How can a binder grip a surface that offers plenty of negative charge but few large hydrophobic side chains? This site on the TfoX N-terminal domain-containing protein from Promicromonospora combines acidic helices with small residues and a loop whose backbone is open to hydrogen bonding. The binder is a helical minibinder of 86 residues. All structures and binding outcomes here are computed, not measured.

Target sequence: MAYDLALADEIRSVLDGEPELTERRMFGGLAFLVNGHLAVGVRGSGIIVRVGADAAEELVRTTAATRAMMGARVMTGWLDVGADSLGTEAELSAWVRRGVGYARSLPPK

Starting binder: SYSSEAMYRFGDAQFDRVKAEVVASGGTPIGRALLLIFIGEKRRLASRLRKKIRGAGQEEKNEAFRRFKEALSAFADQVIRAIRAQ

Co-folded model of the target and the binder:
Amino acid sequence: MAYDLALADEIRSVLDGEPELTERRMFGGLAFLVNGHLAVGVRGSGIIVRVGADAAEELVRTTAATRAMMGARVMTGWLDVGADSLGTEAELSAWVRRGVGYARSLPPK
Amino acid sequence: SYSSEAMYRFGDAQFDRVKAEVVASGGTPIGRALLLIFIGEKRRLASRLRKKIRGAGQEEKNEAFRRFKEALSAFADQVIRAIRAQ
Repeated sequence: MAYDLALADEIRSVLDGEPELTERRMFGGLAFLVNGHLAVGVRGSGIIVRVGADAAEELVRTTAATRAMMGARVMTGWLDVGADSLGTEAELSAWVRRGVGYARSLPPK
Repeated sequence: SYSSEAMYRFGDAQFDRVKAEVVASGGTPIGRALLLIFIGEKRRLASRLRKKIRGAGQEEKNEAFRRFKEALSAFADQVIRAIRAQ
């Protein structure tokens, strides 16, 4: 599975200076981890973002984001955000920072 | 003059121009496909700019940024014309 290299590069730019940021090949693409917690993944032309179960339910109702899937299984607490919702730096940054914020709310690994 | 903020501000402004044309033309499937092509190229041009300016002095950054703006603006104009011609 391929992922958008330029999108990954833009996420790196958005997160420049973020402490404890690491990357791993995961989900058939690239994952960004903060303090060892998965925060954002680049998959295809879009991203998946970890926001937690409560926020995911609200954001599915109020945004264009959809529940992220792995095969037929719902990834509880994760959202899929398509390329056309990421057209500006502001849109991308907002989603990426939400995922980073959730990951930082978890106990450090 | 170049800064990361200026690059993103310019890119966002060009996206807004193209998106406004898609909306004005009724949000058609062709218009949305053209928008996705624009988003991809904008991102690729920005990525190339970021690579080109690593370790560069401010004057070299400013020149590379000028070329980025010219290329992206020209591509936005092409995409807008294509949306209008559909």

In the binder's first helix, Y8 lies against target E10 and E89, while D12 and F15 meet the target stretch from G87 to E89. From the second helix, binder L36 rests on target A83 and D84, and binder I39 and K42 contact target G87. Farther along, binder R43, S47 and R50 face the target helix carrying D9 and E10.

Problem: Could P29A boost the binder's affinity for the target?

Solution: No, predicted binding stays about level. Alanine generally suits a helix better than proline, but neither keeps contact with the target from this position in the second helix. The starting design remains the best so far.

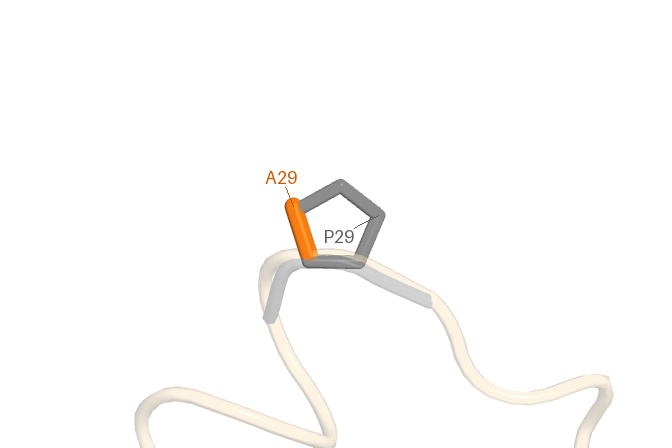
P29A, with no target residue near enough to draw; close-ups show the old side chain in gray, the new one in orange and any target residues in blue. Throughout, dashed lines are the polar contacts of just the one model drawn; the text follows the consensus of the predictions, so the two can differ.

Problem: Is the variant with Y8D and A13E a stronger or a weaker binder than the best design so far?

Solution: A far weaker one, by prediction. Binder Y8 rests against target E10 and E89 and hydrogen bonds to target S13, whereas binder A13 has no lasting contact. The variant cannot be placed reliably on the target. Losing the ring while adding negative charges near an acidic site may be responsible, though the two mutations are not separated.

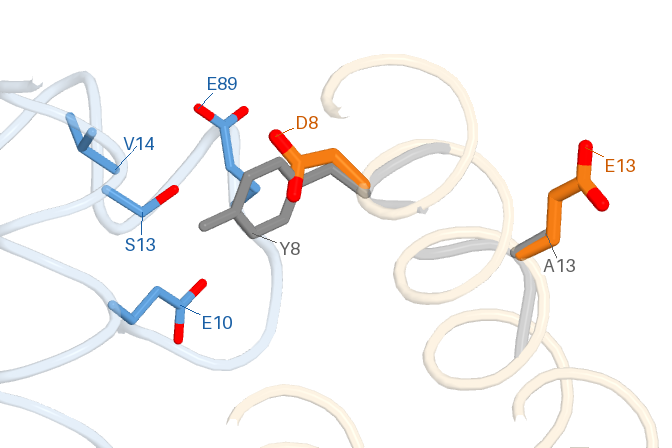
Y8D and A13E overlaid on the earlier pose, with target E10, S13, V14 and E89.

Problem: How does the E59A variant bind compared with the best design so far?

Solution: It is predicted to bind about as well. Position 59, in the binder's third helix, engages the target with neither side chain, which probably explains why removing its charge matters little. The mutation is not kept.

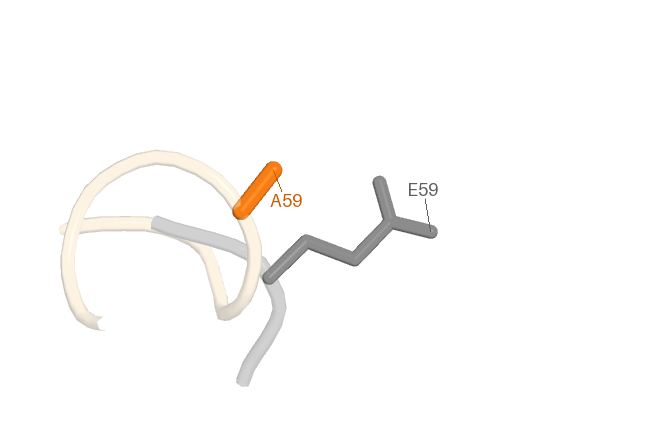
E59A, with no target residue close enough to show.

Problem: Suppose R44K is introduced into the binder. What happens to binding?

Solution: Little change is expected. Arginine and lysine both just graze target A6 from the second helix, and the swap preserves the positive charge. The starting design stays in place.

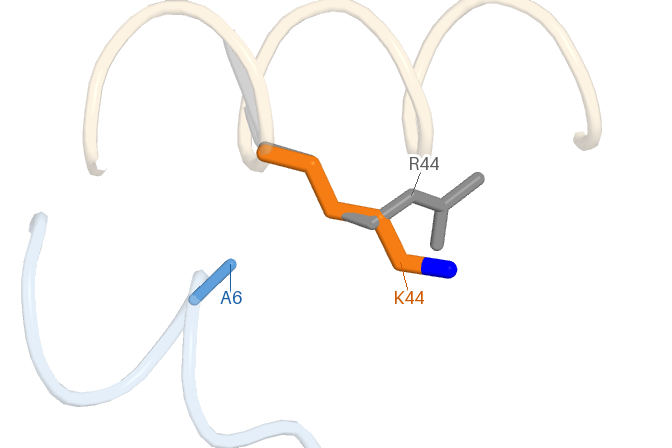
R44K beside target A6.

Problem: Does a variant with Y8D, E59A and Q78S bind more tightly than the best design so far?

Solution: No, modelled binding is much weaker. Binder D8 still touches target E89, but sets one negative charge beside another and lacks the tyrosine's contacts with target E10 and S13. Binder D12 no longer holds its own charge close to target E89, without rescuing the variant. Positions 59 and 78 lie outside the interface, and E59A alone is neutral, so Y8D is the likeliest cause in this combination, although Q78S cannot be excluded.

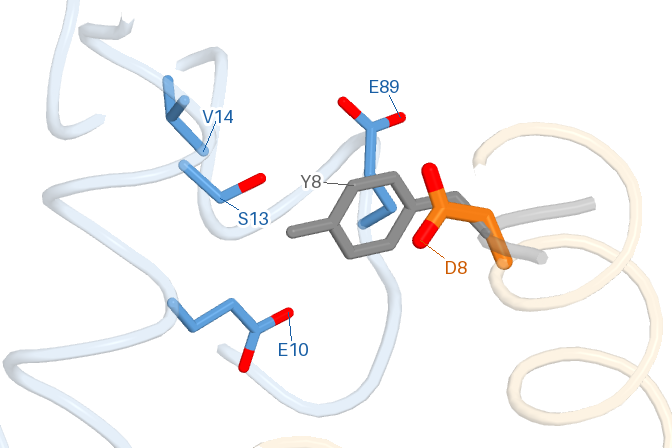
Y8D with target E10, S13, V14 and E89.

Problem: How do D12P and I39R together rate as a modification to binding?

Solution: Very harmful, according to the prediction. Binder D12 sits against target T88 and E89 and hydrogen bonds to the latter's backbone, while binder I39 covers target G87. No dependable complex emerges for the variant. Proline could distort the first helix, and a long, charged arginine may fit poorly against the loop; either could account for the loss.

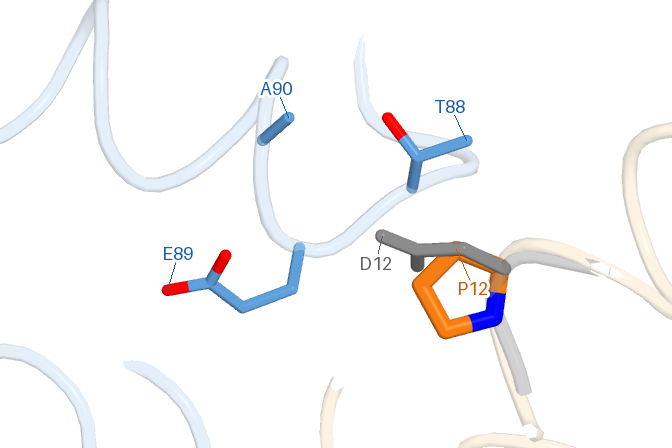
D12P overlaid on the earlier pose, with target T88, E89 and A90.

Problem: Could D12L, F15I and D16L together raise the binder's affinity?

Solution: No, they are predicted to reduce it sharply. All three original residues meet target T88, D16 only faintly. Binder F15 also covers target G87, and binder D12 bonds to the backbone of target E89. The variant's placement is uncertain, but its aliphatic side chains offer neither hydrogen bonding nor a broad aromatic face, which may be what this patch needs.

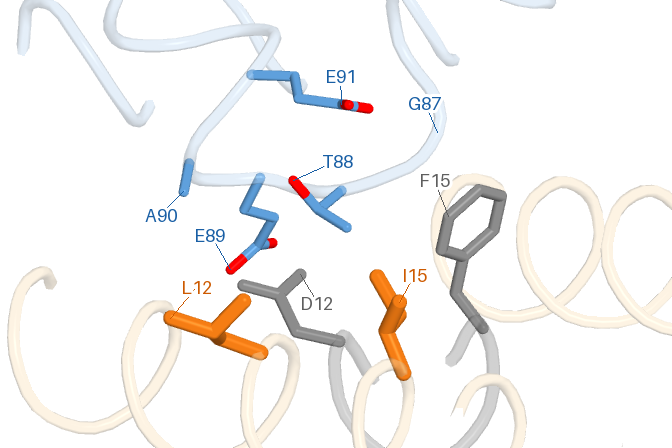
D12L and F15I with target G87, T88, E89, A90 and E91.

Problem: Which better describes the I53V variant, stronger or weaker than the best design so far?

Solution: Neither; its computed binding is about equivalent. Valine shortens this second-helix side chain by one carbon, and there is no persistent target contact before or after. The starting design still leads.

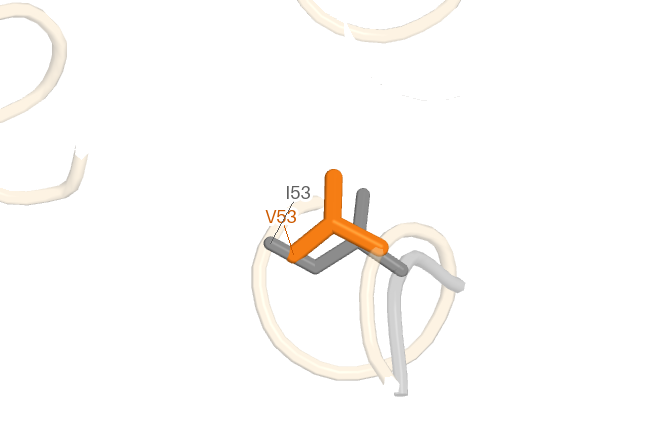
I53V, with no target residue within drawing range.

Problem: How does the variant with S4K, Y8R and G57S compare with the best design so far?

Solution: It is predicted to bind more weakly. Binder R8 forms a salt bridge with target E89 but gives up the tyrosine's contacts with target E10 and S13. Binder K4 only brushes target S13, as the serine does, and target D16; loop position 57 stays out of contact. The close approach of like charges between binder D12 and target E89 also disappears. Better charge matching seems insufficient here, though no single mutation can be blamed.

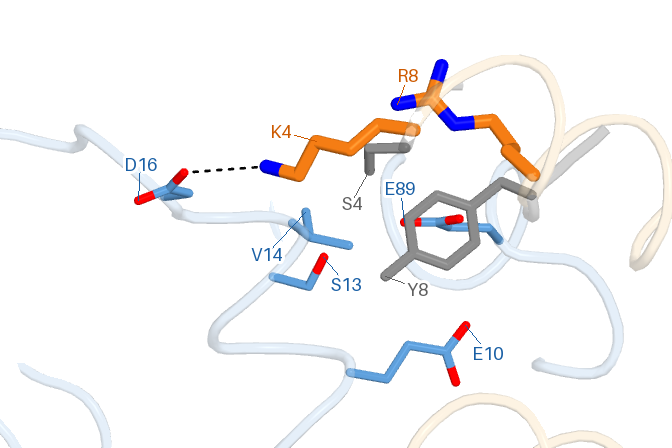
Y8R and S4K with target E10, S13, V14, D16 and E89.

Problem: Suppose the binder acquires A33K. What becomes of its binding?

Solution: It is predicted to improve, and this variant becomes the best design so far. Neither residue holds a target contact from this second-helix position, so direct contacts do not explain the gain. Extra positive charge may suit the acidic site at a distance. The charge of binder D12 also ceases to lie near target E89, but that happens in weaker variants too.

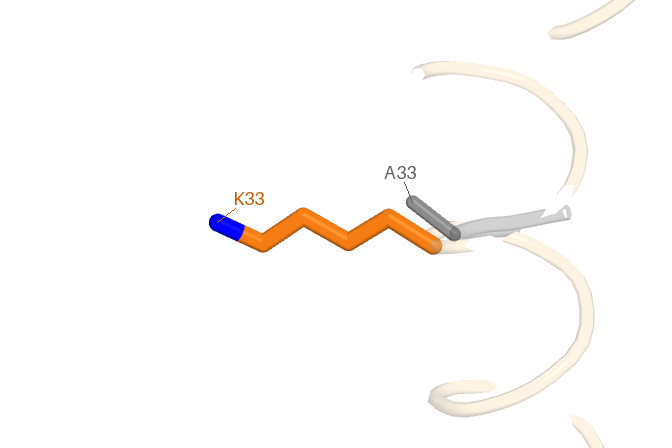
A33K, with no target residue near enough to appear.

Problem: Does adding S4K, Y8D and Q78S give tighter binding than the best design so far?

Solution: Yes, modelled binding is tighter, and all three are carried forward with A33K. Binder K4 now rests against target S13, where serine has no stable contact. Binder D8 again loses the contacts with target E10 and S13 and sits against the like-charged E89, while position 78 remains off the interface.

The earlier variant sharing Y8D and Q78S fares far worse, but it carries E59A and lacks K4 and K33. The lysines may offset the added negative charge, with K4 taking over at target S13. The effect of Y8D thus appears to depend on the surrounding sequence.

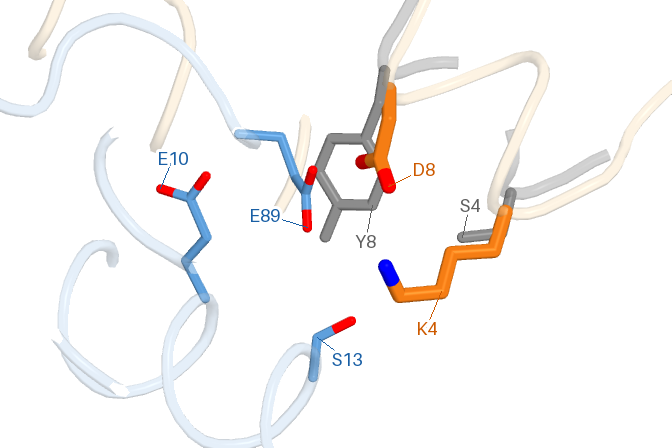
Y8D and S4K with target E10, S13 and E89.

Problem: How does the pair D12H and R43L rate as a change to binding?

Solution: Strongly harmful, in the prediction. Binder R43 lies along target A6 and L7, forms a salt bridge with E10 and hydrogen bonds to the backbone of L86. Binder D12 touches target T88 and bonds to the E89 backbone. The variant finds no convincing bound position. Leucine cannot supply arginine's polar interactions, a plausible cause, although the histidine may contribute.

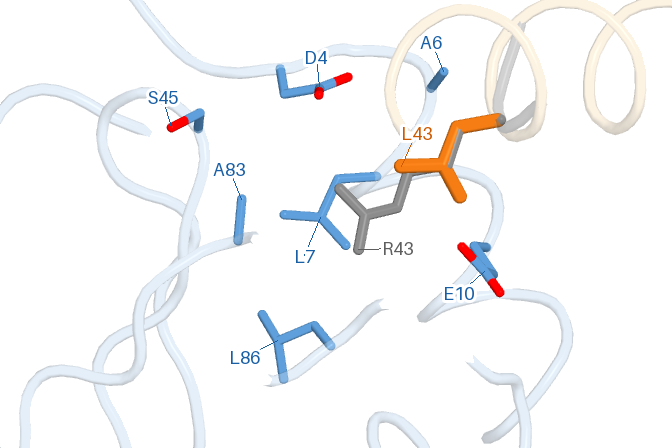
R43L overlaid on the earlier pose, with target residues including A6, L7, E10 and L86.

Problem: Could R43M with R50A strengthen the binder's hold?

Solution: No, a large loss of affinity is predicted. Alongside the contacts of R43, binder R50 leans on target D9 and S13 and forms a salt bridge with D9. Methionine keeps some length and alanine very little, and neither is charged. New contacts cannot be assigned with confidence, but the pair presumably deprives target D9 and E10 of their positive partners.

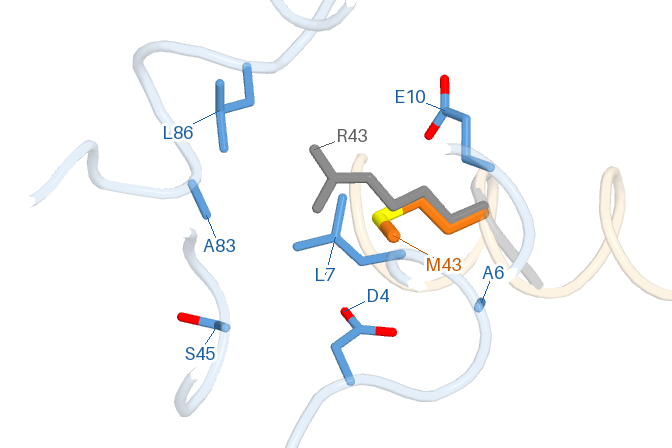
R43M overlaid on the earlier pose, with target residues including D4, L7, E10 and L86.

Problem: With P29A made in the present best design, is the variant stronger or weaker?

Solution: Neither; predicted binding is much the same. Position 29 again has no regular target partner. Binder R43 gains a salt bridge with target D4, showing that an extra modelled contact need not mean a better design. The mutation is not retained.

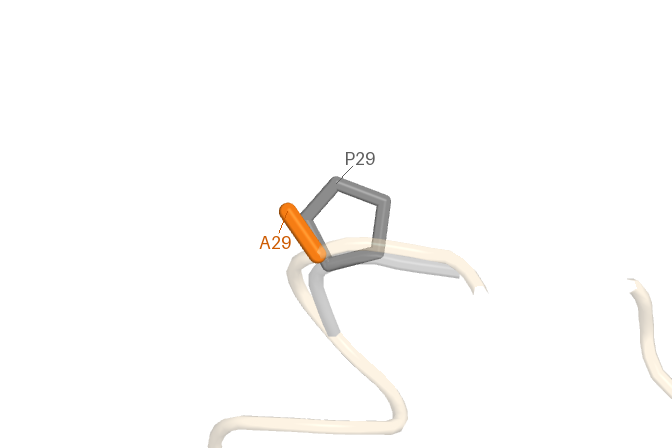
P29A, with no target residue close enough to include.

Problem: How does the variant with D16Y and R44K bind relative to the best design so far?

Solution: It is predicted to bind more tightly, and both mutations are kept. In the first helix, binder Y16 settles against target T88, which the aspartate hardly reaches. Binder K44 skims target A6, as the arginine does. Since R44K alone is neutral in the starting design, trading an acid for an aromatic ring is the likelier source of the gain, though it is not tested alone.

Other contacts shift too. Binder R43 leaves target A6, E10 and the L86 backbone for a salt bridge with target D4 and a hydrogen bond to the S45 backbone. Binder R50 now also touches target E10.

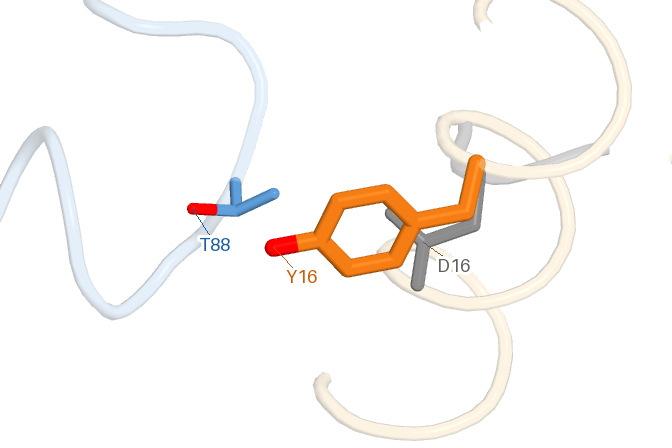
D16Y beside target T88.

Problem: Suppose D8R and R43Y are introduced. What happens to binding?

Solution: It is expected to weaken greatly, and neither is kept. Arginine could in principle relieve the repulsion between binder D8 and target E89. However, binder R43 contacts target D4, L7 and the S45 backbone, and a rigid, neutral tyrosine cannot replace its salt bridge. That loss may dominate, but the variant has no trustworthy placement, and R8 also appears in an earlier weaker variant.

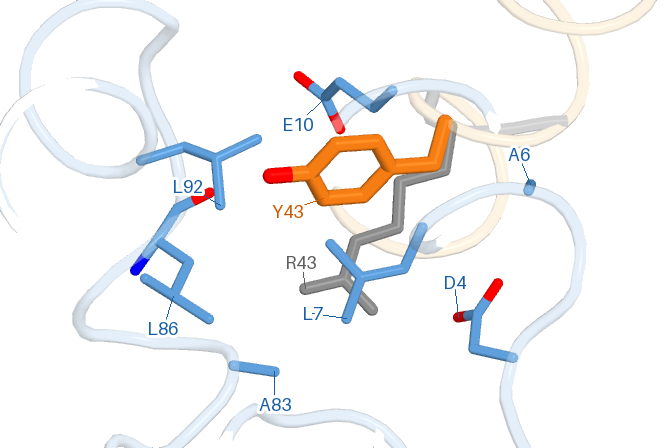
R43Y overlaid on the earlier pose, with target residues including D4, A6, L7 and E10.

The best design overall carries S4K, Y8D, D16Y, A33K, R44K and Q78S. It is predicted to bind far better than the start, with a confidently modelled interface.

Final binder: SYSKEAMDRFGDAQFYRVKAEVVASGGTPIGRKLLLIFIGEKRKLASRLRKKIRGAGQEEKNEAFRRFKEALSAFADSVIRAIRAQ

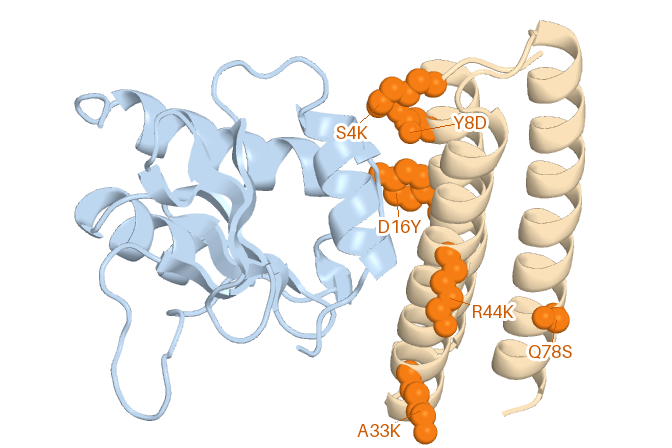
The final complex, with the target pale blue, the binder pale orange and side chains that differ from the start as orange spheres.

For this target, the predictions favor long, positive side chains facing its acids: binder R43 at target D4, R50 at target D9 and R32 at target D84. Binder S47 adds a hydrogen bond to target D9, and lysine at binder position 33 helps without a direct contact.

Around target G87 to E89, they favor aromatic packing from binder F15 and Y16, with hydrogen bonds from binder D12 and K42 to the target backbone. Hydrophobic binder I39 covers target G87, and L36 covers target A83 and D84. The roles of binder R32, L36, K42 and S47 rest on modelled contacts alone. Near target S13, either binder Y8 or the combination of K4 and D8 in a design carrying K33 and S78 is accommodated.

The predictions disfavor every variant that replaces binder D12 or R43, including those that also change F15, I39 or R50, although none of these positions is tested singly. They also disfavor the variants that remove Y8 without both K4 and K33 present, and offer little reward for trimming side chains away from the interface.